Design review of a minibinder against an Actinomycetes DUF1905 domain-containing protein

Target sequence: MSGIEFDTELVKERNAVRLWLPAELAQRLGDERLVPAVVTINGTPVRTTLHKMNGGYMMAVNKAVQGQMGATAGDAVHVLVERDSAERTVEVPANLADALAKAGARDAFDKLTPFRQNELLKSVTSARTDDTRARRIDQAVQALTSTAG

Starting binder: MRLVFFEKFVFLYVDEDDTDEEVKKEAKKILKLLKKLYPNIKFVVEKYDDGQGNKVYAIYDKNQ

All structures and effects on binding were predicted by computation, not measured.

Candidate 1. The takeaway for Lys55Glu was a large predicted gain in binding. On the binder's fourth strand, lysine had made no steady contact, whereas glutamate hydrogen-bonded to target Thr113 and lay against it and Phe115. Binder Val14 and Glu16 also reached Phe115, suggesting that a foothold on this helix outweighed losses elsewhere, including binder Glu7's hydrogen bond to target Asn54. The mutation was kept.

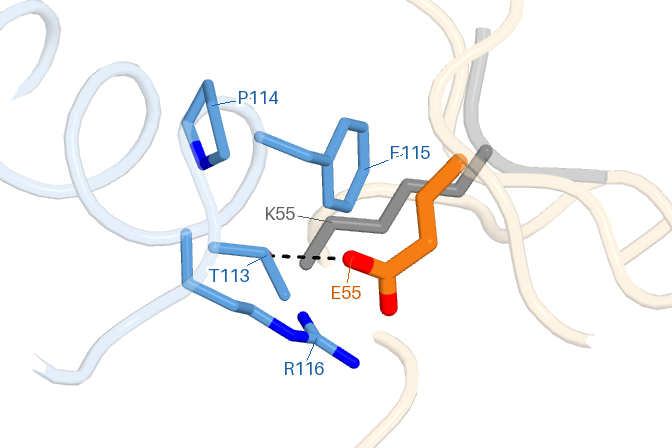
Lys55Glu near target Thr113, Pro114, Phe115 and Arg116, with the old side chain gray, the new one orange and target residues blue. In every panel, a dashed line is a polar contact in that particular model; the text counts only contacts that most of the models share.

Candidate 2. Glu7Gly was expected to strengthen binding. The binder's loop glutamate had rested on target Met53 but sat close to the like charge of target Glu13. Glycine preserved the backbone hydrogen bond to Glu13 while presumably relieving that repulsion, and it joined Glu55 in the best design so far.

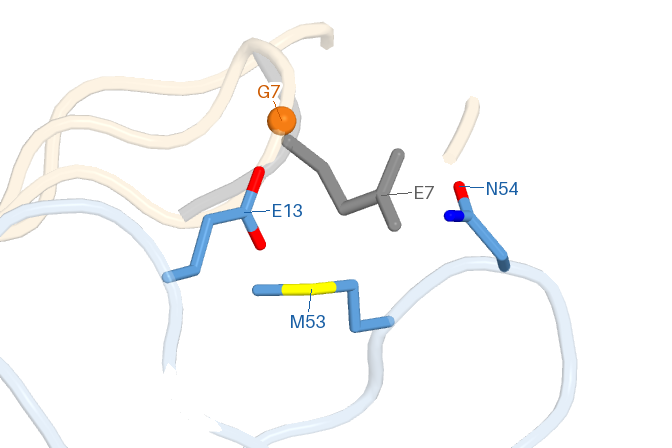
Glu7Gly beside target Glu13, Met53 and Asn54.

Candidate 3. With Gly7Tyr, the binder ranked far below the best design so far in predicted binding. Tyrosine lost the backbone hydrogen bond to target Glu13 and only grazed that residue and Asn54. The loop between the binder's first two strands probably benefited from glycine's small size and flexibility, so glycine stayed.

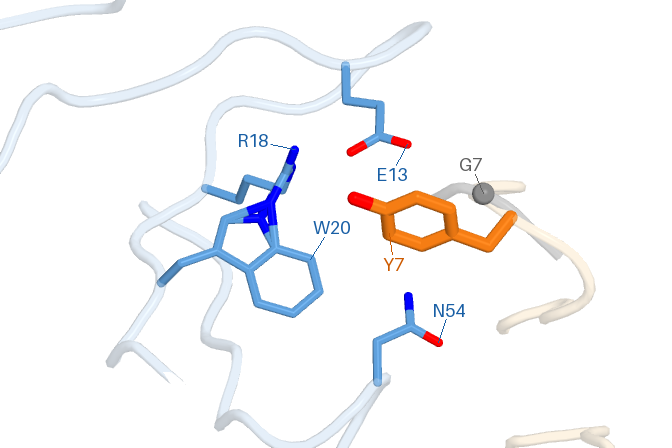
Gly7Tyr with target Glu13, Arg18, Trp20 and Asn54.

Candidate 4. For Glu46Asn, the computed verdict was weaker binding. Glutamate on the binder's third strand had leaned on target Leu34 and hydrogen-bonded to His51, while asparagine merely brushed Leu34 and Arg33. The shorter, neutral side chain apparently lacked the reach for this patch and was dropped.

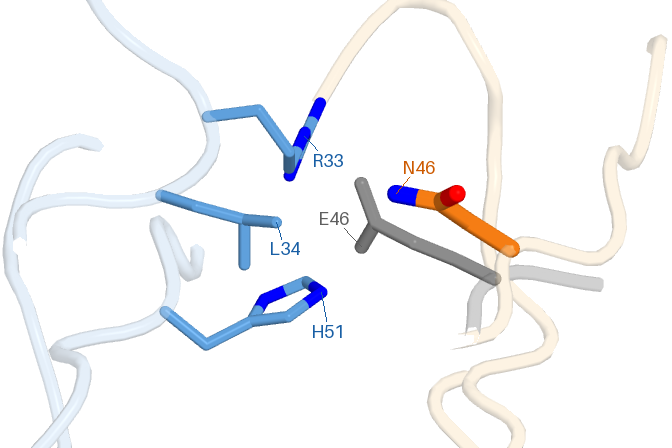
Glu46Asn near target Arg33, Leu34 and His51.

Candidate 5. Gly53Asn came out as a large predicted loss of binding. This binder loop glycine had only skimmed target Phe115, and the variant could not be placed on the target with confidence. The loop may have needed a backbone shape that glycine adopts easily, but no reliable contacts were available to explain the result. Glycine was retained.

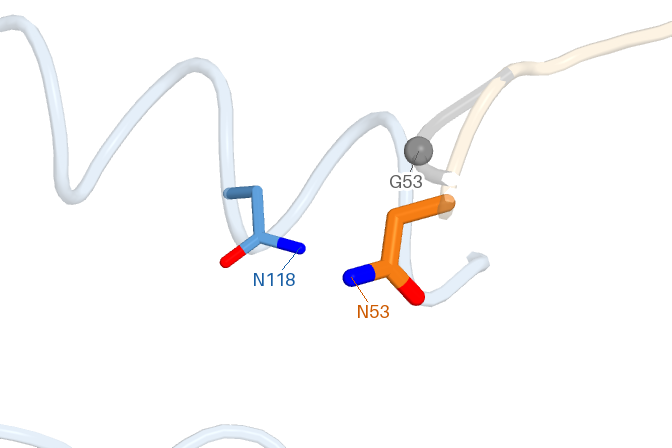
Gly53Asn near target Asn118, with the variant laid onto the earlier design's pose.

Candidate 6. Phe9Asp was predicted to weaken binding. The ring on the binder's second strand had covered target His51 and Met53, whereas aspartate scarcely reached Met53. A short, charged group was probably a poor substitute for that nonpolar surface, and the mutation was set aside.

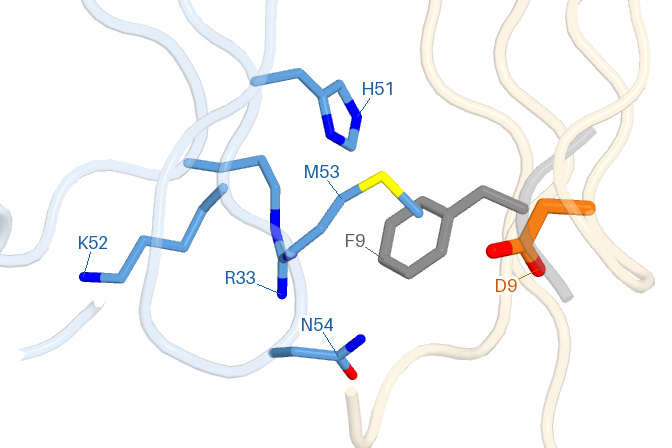
Phe9Asp with target Arg33, His51, Lys52, Met53 and Asn54.

Candidate 7. Phe6Tyr put the binder far behind the best design so far in modelled binding. Phenylalanine on the first strand had nestled among target Glu13, Ala16, Arg18 and Met53. Tyrosine added a hydrogen bond to Arg18 but left Ala16, while binder Phe5 lost target Arg14 and binder Gly7 lost its bond to target Glu13. Accommodating the hydroxyl seemed to disturb the neighboring residues, and it was not kept.

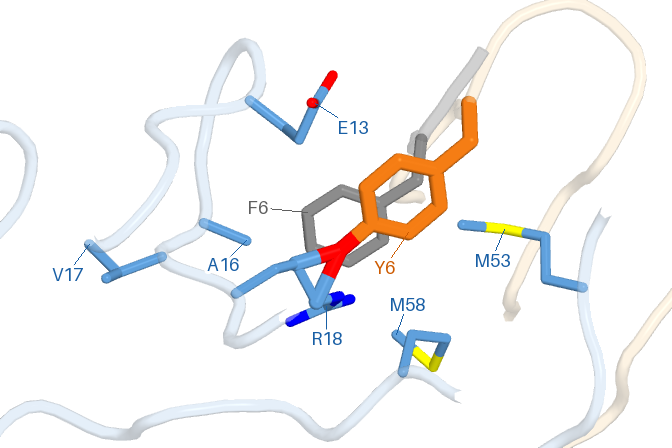
Phe6Tyr among target Glu13, Ala16, Arg18, Met53 and Met58.

Candidate 8. The verdict on Phe6Val was strongly destabilizing for the predicted complex. Valine touched target Arg18, Trp20 and Met58 but gave up Glu13, Ala16 and Met53. Farther away, binder Glu16 lost its salt bridge to target Lys122, and binder Glu55 its hydrogen bond to target Thr113. A small, branched residue likely could not fill the ring's place, so Phe6 remained.

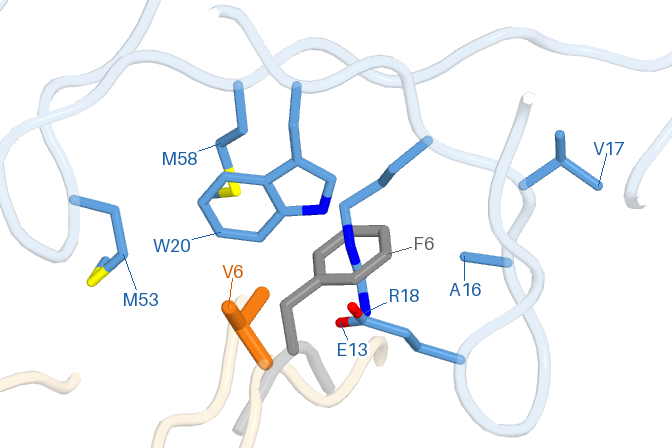
Phe6Val among target Glu13, Ala16, Arg18, Trp20, Met53 and Met58.

Candidate 9. The upshot of Gln64Asn was improved predicted binding. At the binder's C-terminus, both residues made the same backbone-to-backbone hydrogen bond with target Asn54, and binder Glu46 actually lost its hydrogen bond to target His51. The contacts did not explain the gain. Asn64 was carried forward with Glu55 and Gly7.

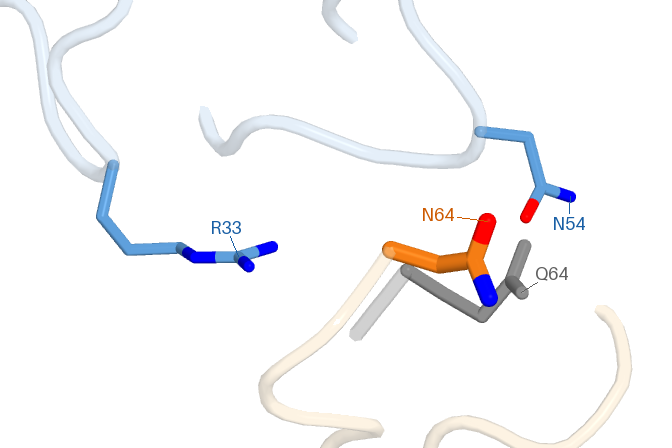
Gln64Asn beside target Arg33 and Asn54.

Candidate 10. Asp49His was expected to weaken binding greatly. The backbone of this third-strand binder residue had hydrogen-bonded to target Thr49 and Arg88. Histidine kept Thr49 but exchanged Arg88 for hydrogen bonds to Glu119 and contact with Lys122. Binder Val14 and Glu16 lost their packing on that target helix, and binder Lys47 came near the like charge of target Arg136. The new bonds apparently came with a less favorable arrangement, and aspartate stayed.

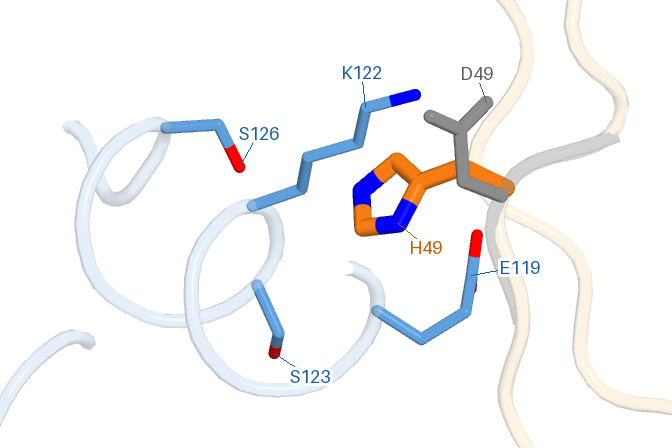
Asp49His near target Glu119, Lys122, Ser123 and Ser126, with the old binder laid onto the new pose.

Candidate 11. With Glu16Asp, predicted binding fell far below that of the best design so far. The binder's loop glutamate had lain along target Phe115 and Glu119 and formed a salt bridge with Lys122. Aspartate held no steady contact, and binder Asp20 also lost its salt bridge to target Arg116. With the charge unchanged, the missing methylene was the likely cause. Glu16 was retained.

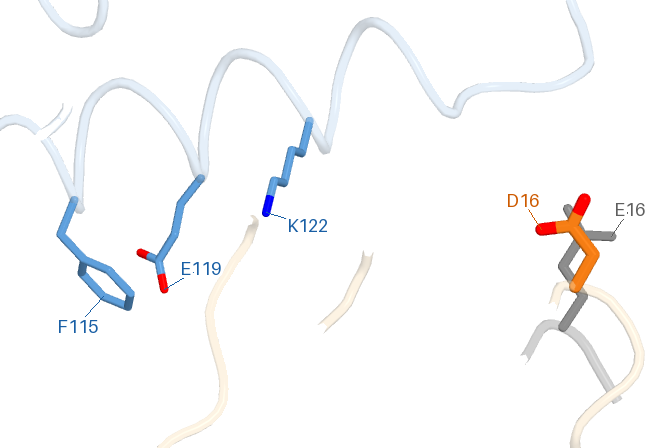
Glu16Asp with target Phe115, Glu119 and Lys122.

Candidate 12. Asp18Tyr was judged strongly destabilizing for binding in the prediction. Both residues in this binder loop hydrogen-bonded to target Arg116 through the backbone, and elsewhere binder Asn64 replaced Lys62 as a backbone partner of target Arg33. These changes did not account for so large a drop, though losing an acid near Arg116 may have mattered. Tyrosine was discarded.

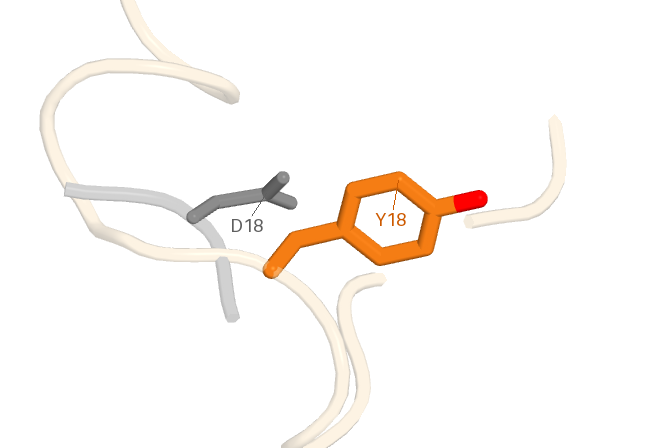
Asp18Tyr, with no target residue close enough to be drawn.

Candidate 13. For Leu3Val, the takeaway was poorer predicted binding. Leucine's backbone, on the binder's first strand, had hydrogen-bonded to target Asn15. Valine made no lasting contact, and binder Val4 and Phe6 both came away from target Ala16. Leucine may have helped position the strand, and it stayed.

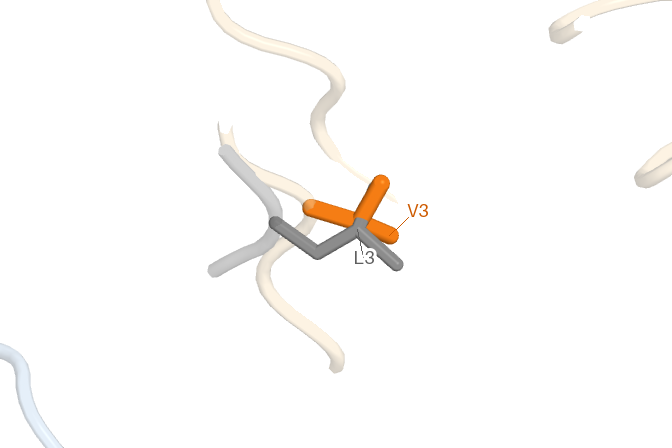
Leu3Val, with no target residue near enough to appear.

Candidate 14. Lys62Met was expected to reduce binding. In the binder's C-terminal loop, lysine had made a backbone hydrogen bond to target Arg33, which methionine only brushed. Because the lost bond belonged to the backbone, the side chain probably acted indirectly, through the shape of the tail. Lysine was kept.

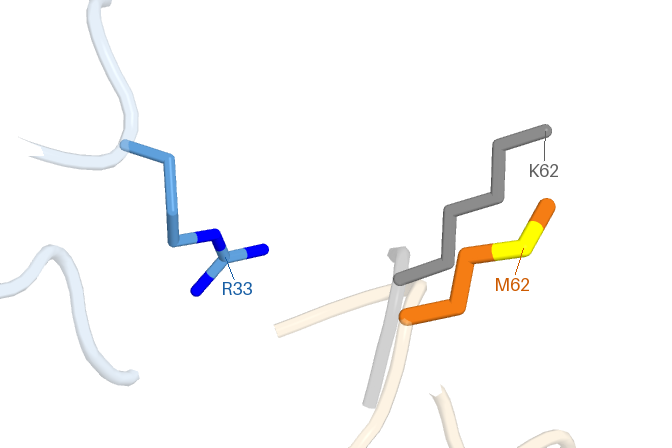
Lys62Met beside target Arg33.

Candidate 15. Tyr60Glu ranked below the best design so far as a predicted binder. Tyrosine on the fourth strand had rested against target Arg33 and His51. Glutamate formed a salt bridge with Arg33 and a hydrogen bond with His51, and binder Glu46 also paired with Arg33. However, binder Val4, Phe5 and Phe6 lost packing on target Arg14 or Ala16. The new polar contacts seemingly could not replace the ring's support, so the mutation was dropped.

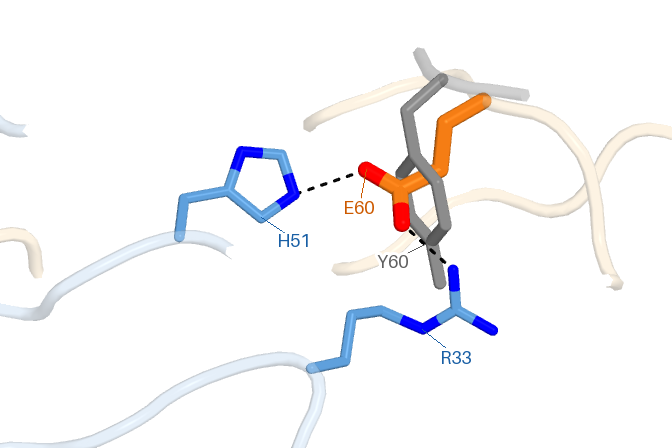
Tyr60Glu with target Arg33 and His51.

Candidate 16. The computed verdict on Glu55Tyr was much weaker binding. Tyrosine still met target Phe115 but hydrogen-bonded to Glu119 instead of Thr113. Binder Val14, Glu16 and Asp18 lost contacts with target Phe115, Glu119 and Arg116, respectively. Since lysine had also fared far worse here, the site appeared to prefer an acid able to accept a hydrogen bond from Thr113, at the start of the helix. Glu55 stayed.

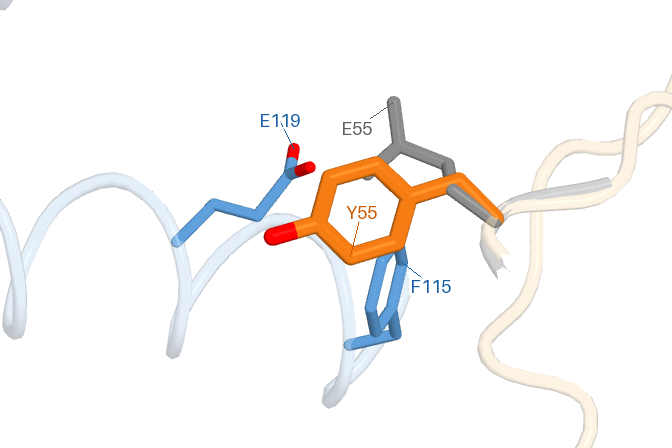
Glu55Tyr near target Phe115 and Glu119, with the old binder laid onto the new pose.

Candidate 17. Phe6Leu came out as a predicted loss of binding. Leucine kept target Glu13, Arg18 and Met53 and added Trp20, but missed Ala16 and Met58, and binder Gly7 lost its backbone bond to target Glu13. Like tyrosine and valine, it failed to hold Ala16, suggesting that the site favored phenylalanine's particular shape. Leucine was not adopted.

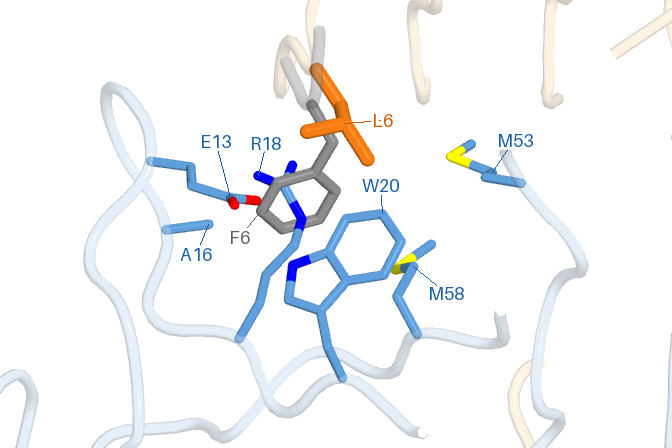
Phe6Leu among target Glu13, Ala16, Arg18, Trp20, Met53 and Met58.

Candidate 18. Leu3Met was predicted to weaken binding. As with valine, the backbone hydrogen bond to target Asn15 disappeared, and binder Val4 and Phe6 left target Ala16. Neither a shorter nor a more flexible hydrophobic residue seemed to seat the first strand as leucine did, so Leu3 remained.

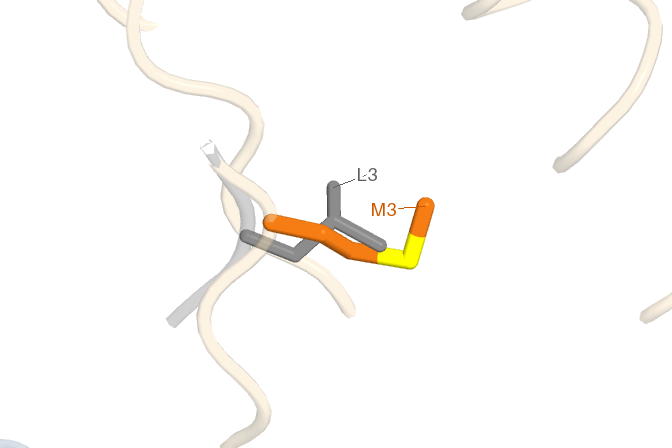
Leu3Met, with no target residue within drawing range.

The best design overall was candidate 9, Glu7Gly/Lys55Glu/Gln64Asn. It ranked far above the starting binder in predicted binding, and its interface was modelled with confidence.

Final binder: MRLVFFGKFVFLYVDEDDTDEEVKKEAKKILKLLKKLYPNIKFVVEKYDDGQGNEVYAIYDKNN

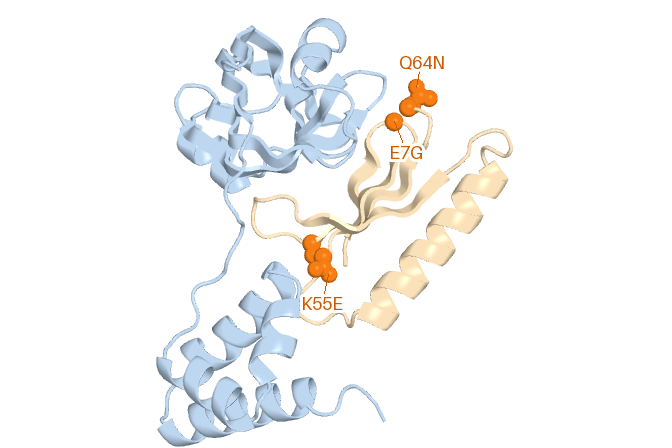
The whole final complex, with the target pale blue, the binder pale orange and the side chains changed from the start as orange spheres.

On the target's strands, the predictions favored aromatic packing: binder Phe6 between target Ala16, Arg18, Met53 and Met58, binder Phe9 over target His51 and Met53, and binder Tyr60 against target Arg33 and His51. Binder Phe11 and Tyr48 extended this surface, and binder Asp50 and Gln52 hydrogen-bonded around target Thr48, though none of these was varied.

Along the target helix, the predictions favored long acidic side chains, with binder Glu55 reaching target Thr113 and binder Glu16 reaching target Lys122, both also lying against Phe115. Elsewhere in the binder, they preferred glycine at 7 and 53, aspartate at 18 and 49, and Leu3, Glu46, Lys62 and Asn64, several for reasons the contacts left unclear.

The predictions argued against placing an acid beside target Glu13, shortening the binder's contacting glutamates, replacing its loop glycines, or accepting a new hydrogen bond or salt bridge at the cost of packing elsewhere.